Substitutions in a minibinder against a cationic amino acid ABC transporter periplasmic binding protein

The target was the cationic amino acid ABC transporter periplasmic binding protein.

Target sequence: MKKVSLLFLLMAASSNVMSAPAELRLGIDPTFPPFESKNPQGQIVGFDADLGRAICEKMQVKCVFVENTFDGLIPALKAKKFDAILSSLSINDERRKSIDFSTALFTTPVYLITHKNSGLTATAESLKGKRIGVQQGSVFETYANQYWRDKGVDVVSYASPDQVYADLALGRLDATLDDAASATASFLDKPQGADFQLNGKEVYDKTLFGKGTGLGLRKGDDQLKASVDQAIAEIKSDGTFSKLNKQYFTFNVSPRS

Starting binder sequence: MTDLEFLRALVEEDPEVLVRPPEEQARMLRAFARRHPDFAGASDADVARLAELLYDNQPVNSL

The predicted pose of the binder on its target:
């Protein structure tokens, strides 16, 4: 079979009739449970990973996950290290300057995470003079820079969420901005996060957060985009998405708009 | 107080209700209901209805 597949691929190299790859390589930063993380066996697991596998099944291709840092995902996509990004990647206009997106997969709430007794709120006034940790390259960094940095908030960028939470637990940060489900699974449910909480008000921005997440695609990769978008529509219409949603969350993460 | 107003108040007090397993979410709904006159007698069916309403009304967009 591999010899036949290799021969088929070599013979197909003289032809432009490949509508979908034999496998789909998905760039991912698996540091964001319950969406994408590693189990003890080193396998990529989570809601986003399961959606990726369902998409690949509809497309009749093999899913291959390719690990990268989150900040490196877009450069690596453009360098063709993989075919698409599947890593809770928020759809926004700034990223559209460099890449394209699938239709939206899901959306989730964003909260400030603080010590229970801090009295802090997700406002520039409250956070003035405070140290707020964010993952470099994330929409949380963009939000904090746009609304808080110019108003006296010390926005500190980190390579990974693990580094943010380590410094938050040690008191080197006053707060972080993150997805509610990931903050809960990676920090608040752990002993080091026991004295911390989701802030009571959701942090919302229609432009940064309000379009949901989707697969990142190279511009001009229109056949792949069409295949991915069709697969997404199929998993949403046949109940696959709803079943996965209920396995992971007690609330509906389907994009409403 | 409407069901949606009740759910919004719960989410504002304890947003972790959004990310808890169904059994824990049901316990949180019951505990909050006991503190509100309009909901103090909530049955298991009422709690199930409120949980479905929370699920159907994405908290980031509708609550």
């Amino acid at each position: 079979m591999k010899k036949v597949s290799l021969l088929f691929l070599l013979m197909a190299a003289s032809s432009n009739v490949m509508s979908a790859p034999a496998e789909l390589r998905l760039g991912i930063d698996p540091t964001f449970p319950p969406f994408e993380s590693k189990n003890p066996q080193g396998q990529i697991v989570g809601f986003d990973a399961d959606l990726g596998r369902a998409i690949c099944e509809k497309m009749q291709v093999k899913c291959v996950f390719v690990e990268n840092t989150f900040d490196g995902l877009i450069p690596a996509l453009k360098a063709k290290k993989f075919d698409a990004i599947l890593s809770s990647l928020s759809i926004n206009d700034e990223r559209r300057k460099s890449i394209d997106f699938s239709t939206a997969l899901f959306t989730t709430p964003v909260y400030l995470i603080t010590h229970k007794n801090s009295g802090l709120t997700a406002t520039a006034e409250s956070l003035k003079g405070k140290r707020i940790g964010v993952q470099q390259g994330s929409v949380f960094e963009t939000y904090a820079n746009q609304y808080w940095r110019d108003k006296g908030v010390d926005v500190v960028s980190y390579a990974s969420p693990d580094q943010v939470y380590a410094d938050l637990a040690l008191g080197r940060l006053d707060a972080t901005l993150d997805d509610a489900a990931s903050a809960t699974a990676s920090f608040l449910d752990k002993p080091q996060g026991a004295d911390f909480q989701l802030n009571g008000k959701e942090v919302y921005d229609k432009t940064l957060f309000g379009k949901g997440t989707g697969l990142g695609l190279r511009k001009g990769d229109d056949q792949l985009k069409a295949s991915v978008d069709q697969a997404i529509a199929e998993i949403k219409s046949d109940g696959t998405f709803s079943k996965l949603n209920k396995q992971y969350f007690t609330f509906n993460v389907s994009p409403r708009s | 107080m409407t069901d949606l107003e009740f759910l919004r108040a719960l989410v504002e007090e304890d947003p972790e209700v959004l990310v808890r397993p169904p059994e824990e979410q049901a316990r949180m709904l019951r505990a909050f209901a006991r503190r509100h006159p309009d909901f103090a007698g909530a049955s298991d069916a009422d709690v199930a209805r409120l949980a479905e309403l929370l699920y159907d009304n994405q908290p980031v967009n509708s609550l």

All structures and all effects on binding were predicted by computation, and none was measured.

The first trial changed the binder from R to H at position 20 and from Y to Q at position 55, and the predicted call was worse binding. R20, in a loop, had formed a salt bridge with target D189, while Y55, in helix 4, had rested against target N245, K246, T250, F251 and N252. The variant could not be placed reliably on the target. Losing either the positive charge or the aromatic ring could have been responsible, and the starting design remained the parent sequence.

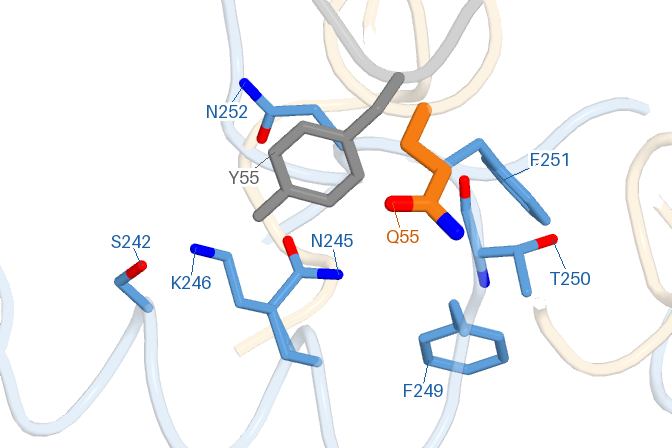
Y to Q at position 55, with the old side chain gray, the new one orange and target residues, including N245, K246 and F251, blue. In every panel, a dashed line is a polar contact in that particular model; a bond that most other predictions lack is treated as absent in the text.

The next trial put L to A at position 63, and this variant was expected to bind about as tightly as the parent sequence. Neither residue made lasting contact with the target from the binder's C-terminus, so the larger side chain probably had little to contribute. The substitution was not kept.

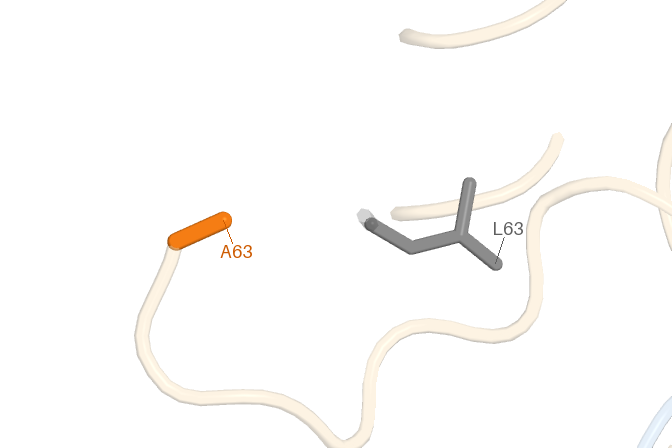
L to A at position 63, with no target residue near enough to be drawn.

In the variant with Y to F at position 55, the binder's predicted hold was weaker. Phenylalanine preserved the ring that had lain against target N245, K246 and T250 to N252, yet no dependable binding arrangement emerged. This suggested that the tyrosine hydroxyl mattered, perhaps as a hydrogen-bonding group.

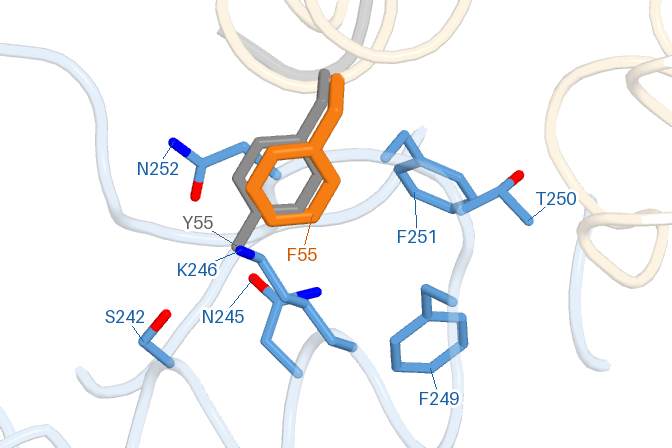
Y to F at position 55, beside target S242, N245, K246 and F251.

V to A at position 17 and Y to Q at position 55, placed together in the parent sequence, shifted predicted binding unfavorably. V17, in helix 2, had only grazed target T250, whereas Y55 had covered a broad patch. The variant had no well-defined position on the target. Replacing the flat ring with a flexible amide was the likelier cause, although the two effects were not separated.

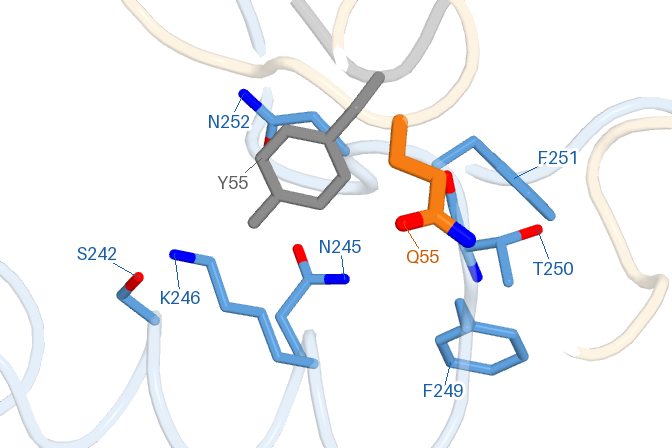
Y to Q at position 55, near target N245, K246, T250 and N252.

Under V to Y at position 19 and N to W at position 61, predicted binding was worse. V19, in helix 2, had fitted against target A180, T184 and F251, and the loop residue N61 had just brushed target Y204. No trustworthy complex was obtained. Tyrosine may have been too large for a site suited to valine, but the tryptophan could also have interfered.

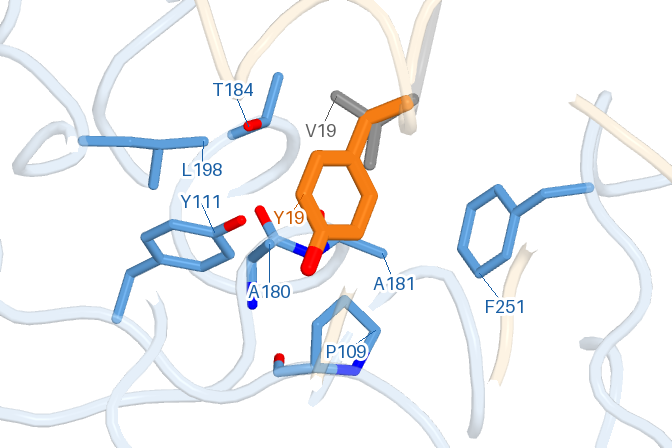
V to Y at position 19, among target A180, A181, T184 and F251.

For E to R at position 16 with P to H at position 22, the predicted call was far better binding. In helix 2, E16 had touched only target L198. R16 extended along target T184, L188 and L198 and formed a salt bridge with D189, its long aliphatic stem and charged tip suiting a largely nonpolar patch beside an acid. In helix 3, P22 had leaned on target T250, whereas H22 lay against target K246 and made a backbone-to-backbone hydrogen bond with it. Proline lacks an amide hydrogen, so its removal may have permitted that bond.

Nearby, binder V17 and L18 gained backbone hydrogen bonds to target T250, and binder V19 reached target F249, while binder R20, Q25 and Y55 gave up some contacts with T250. Neither substitution could be credited alone, and both were carried into the new parent sequence.

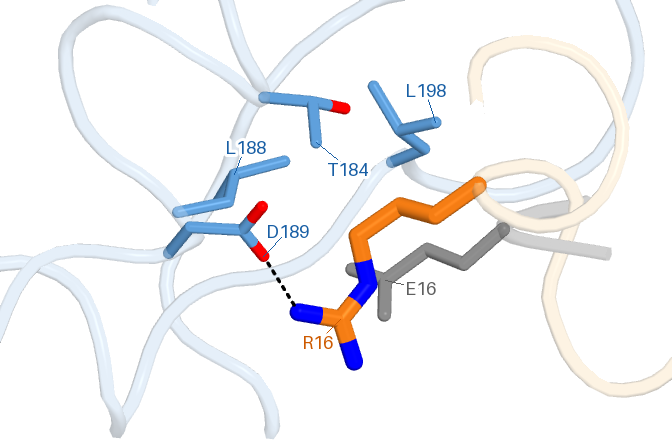
E to R at position 16, with target T184, L188, D189 and L198.

A variant with L to F at position 18 and Y to T at position 55 was expected to bind far more weakly than this parent sequence. L18, in helix 2, had contacted target F251 while its backbone bonded to T250. Y55 by now also formed a hydrogen bond with target S242, consistent with a role for its hydroxyl. The variant found no convincing placement. Threonine was probably too short to span the tyrosine's site, and phenylalanine may have crowded the leucine's.

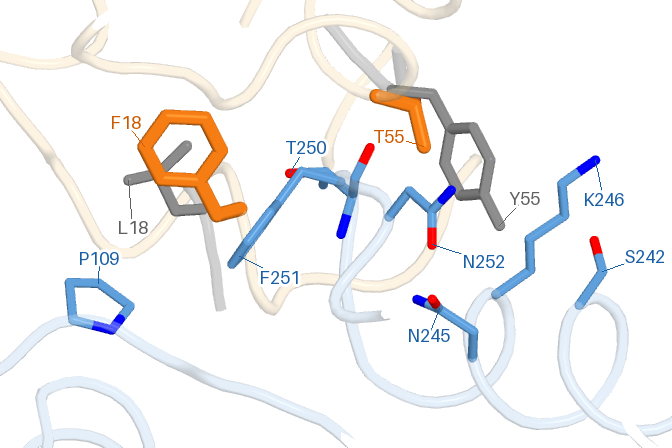
Y to T at position 55 and L to F at position 18, with target S242, K246, T250 and F251.

With L to Y at position 18 alone, the binder's modelled hold was far weaker. Y18 still touched target F251 but lost the backbone-to-backbone bond with T250. Its neighbors also let go, R16 of target T184, V17 of T250 and V19 of A180, although binder Q25 and Y55 regained contacts with T250. The larger ring appeared to have disturbed the seating of helix 2.

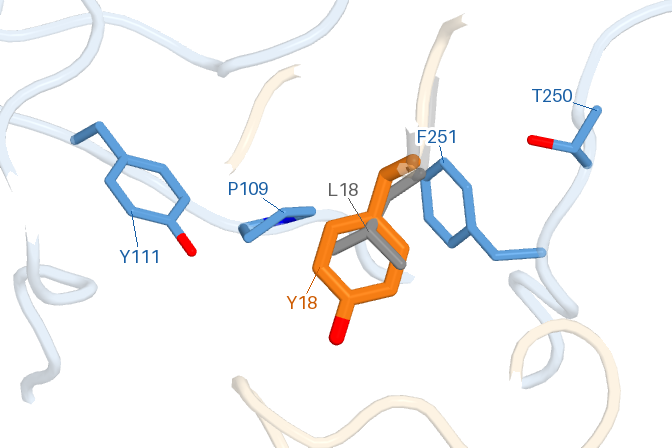
L to Y at position 18, beside target P109, Y111, T250 and F251.

R to H at position 20 and Y to M at position 55, when placed in the parent sequence, shifted predicted binding sharply for the worse. R20 had paired with target D189, and Y55 had bonded to target S242. Histidine is shorter than arginine and mostly neutral, and methionine offers neither ring nor hydroxyl. Either change might explain why the variant's position on the target was uncertain.

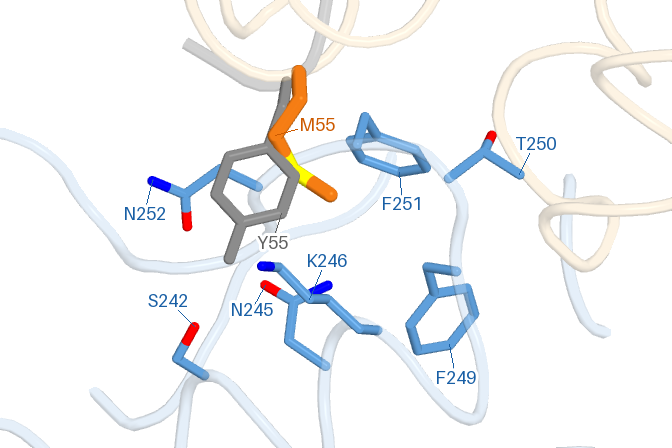
Y to M at position 55, near target S242, N245, F251 and N252.

Under Q to I at position 25, predicted binding was far better. Q25, in helix 3, had lain against target T250 and hydrogen-bonded to its backbone. I25 kept only the packing, while binder P21 gained contact with target Q247 and binder Q58 drew back from target R256. A branched nonpolar side chain may have covered the threonine more snugly, without the cost of stripping water from an amide. This variant became the parent sequence.

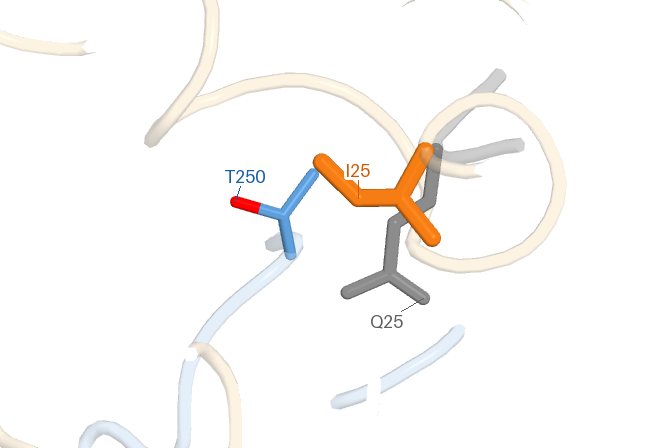
Q to I at position 25, next to target T250.

For R to Q at position 20 with V to R at position 60, the predicted call was far worse binding. R20 had combined its salt bridge to target D189 with backbone bonds to target F249 and T250, whereas V60, in a loop, had scarcely reached target E202. No reliable complex emerged. Loss of the salt bridge was a plausible cause, though position 20 was never changed alone.

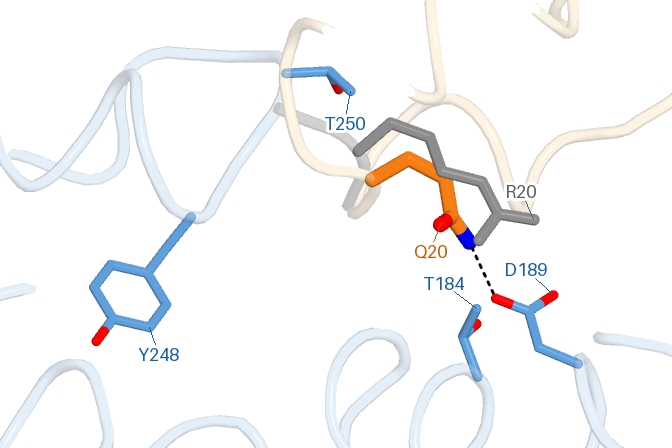
R to Q at position 20, with target T184, D189, Y248 and T250.

The variant with L to W at position 18 and Y to H at position 55 was expected to bind far more weakly than the parent sequence. W18 still met target F251 but kept only part of the hydrogen bonding to T250. H55 retained target K246 and N252 and bonded to the T250 backbone, but lost S242, N245 and F251. Binder P21 and H22 also lost contacts, and new ones at R20, L54 and P59 evidently did not compensate. The smaller ring at position 55 seemed to underfill its site, while tryptophan may have been too bulky.

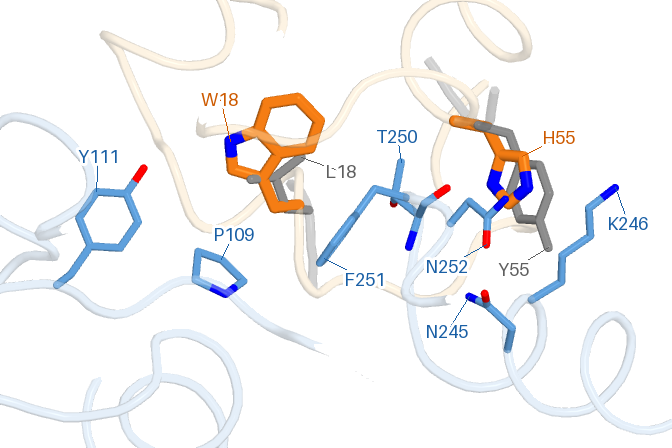
Y to H at position 55 and L to W at position 18, with target K246, T250, F251 and N252.

In the variant with L to V at position 18, the computed hold on the target was far weaker. V18 made the same kinds of contact with target T250 and F251 as leucine had. Binder P21 left target Q247, and binder E52 gained a salt bridge with target K246. These changes did not readily explain so large a loss, though valine's shorter reach or lower helix propensity may have contributed.

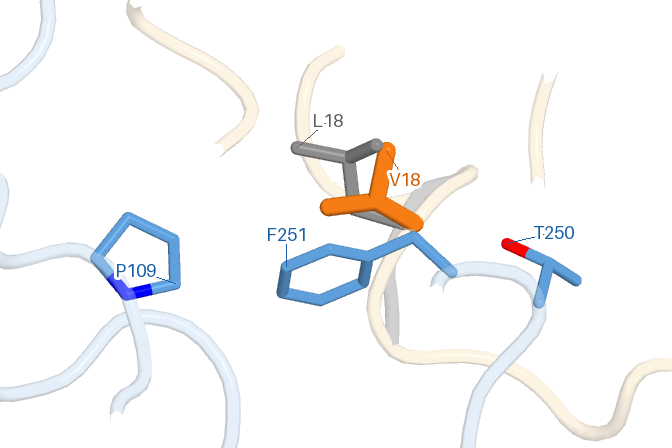
L to V at position 18, beside target P109, T250 and F251.

R to D at position 16 and V to F at position 19, introduced into the parent sequence, shifted predicted binding very unfavorably. R16 had paired with target D189, and V19 had nestled among target A180, A181, T184 and F249. The variant could not be positioned with confidence. Aspartate may have been repelled by D189, and phenylalanine, like tyrosine before it, may have overfilled the valine's site.

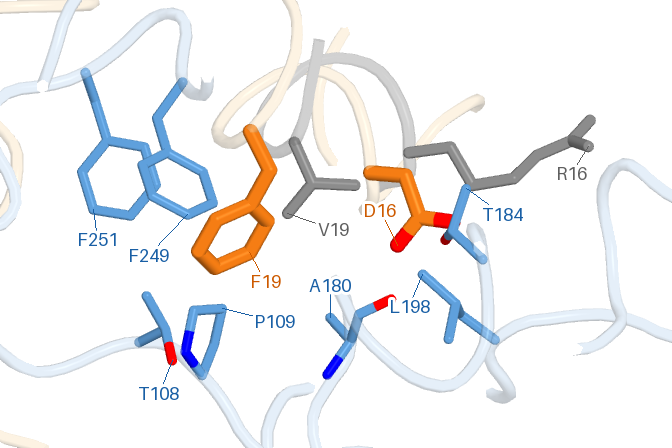
V to F at position 19 and R to D at position 16, with target A180, T184, L198 and F249.

Under Q to S at position 58, predicted binding was essentially unaffected. S58 settled against target R256, which Q58 had only skimmed, but this loop contact apparently added little, and the substitution was not kept.

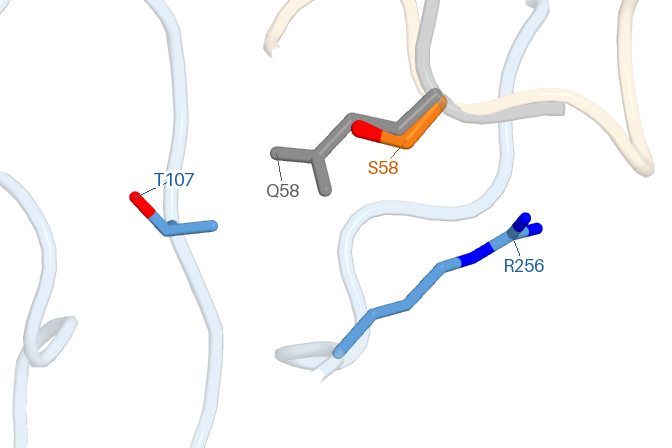
Q to S at position 58, near target T107 and R256.

The best design carried E to R at position 16, P to H at position 22 and Q to I at position 25, and was predicted to bind far better than the starting design.

Its sequence was: MTDLEFLRALVEEDPRVLVRPHEEIARMLRAFARRHPDFAGASDADVARLAELLYDNQPVNSL

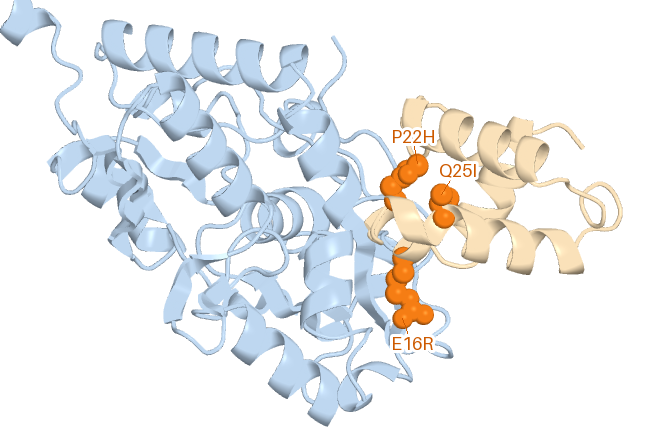
The whole final complex, with the target pale blue, the binder pale orange and the side chains that differ from the start as orange spheres.

The predictions favored a binder that made backbone hydrogen bonds to target K246, F249, T250 and N252 and supported them with closely fitted side chains. On the binder, this meant arginines at positions 16 and 20 facing target D189, leucine at 18 against target F251, a compact valine at 19, and tyrosine at 55 with both ring and hydroxyl. Isoleucine was preferred to glutamine at 25, and histidine to proline at 22, the latter only tested alongside R16. The predictions disfavored both enlarging and shortening L18, and every replacement tried for Y55. On the less direct evidence of paired substitutions, they also argued against aromatic residues at 19 and against removing either arginine, while the changes tried at 58 and 63 made little difference.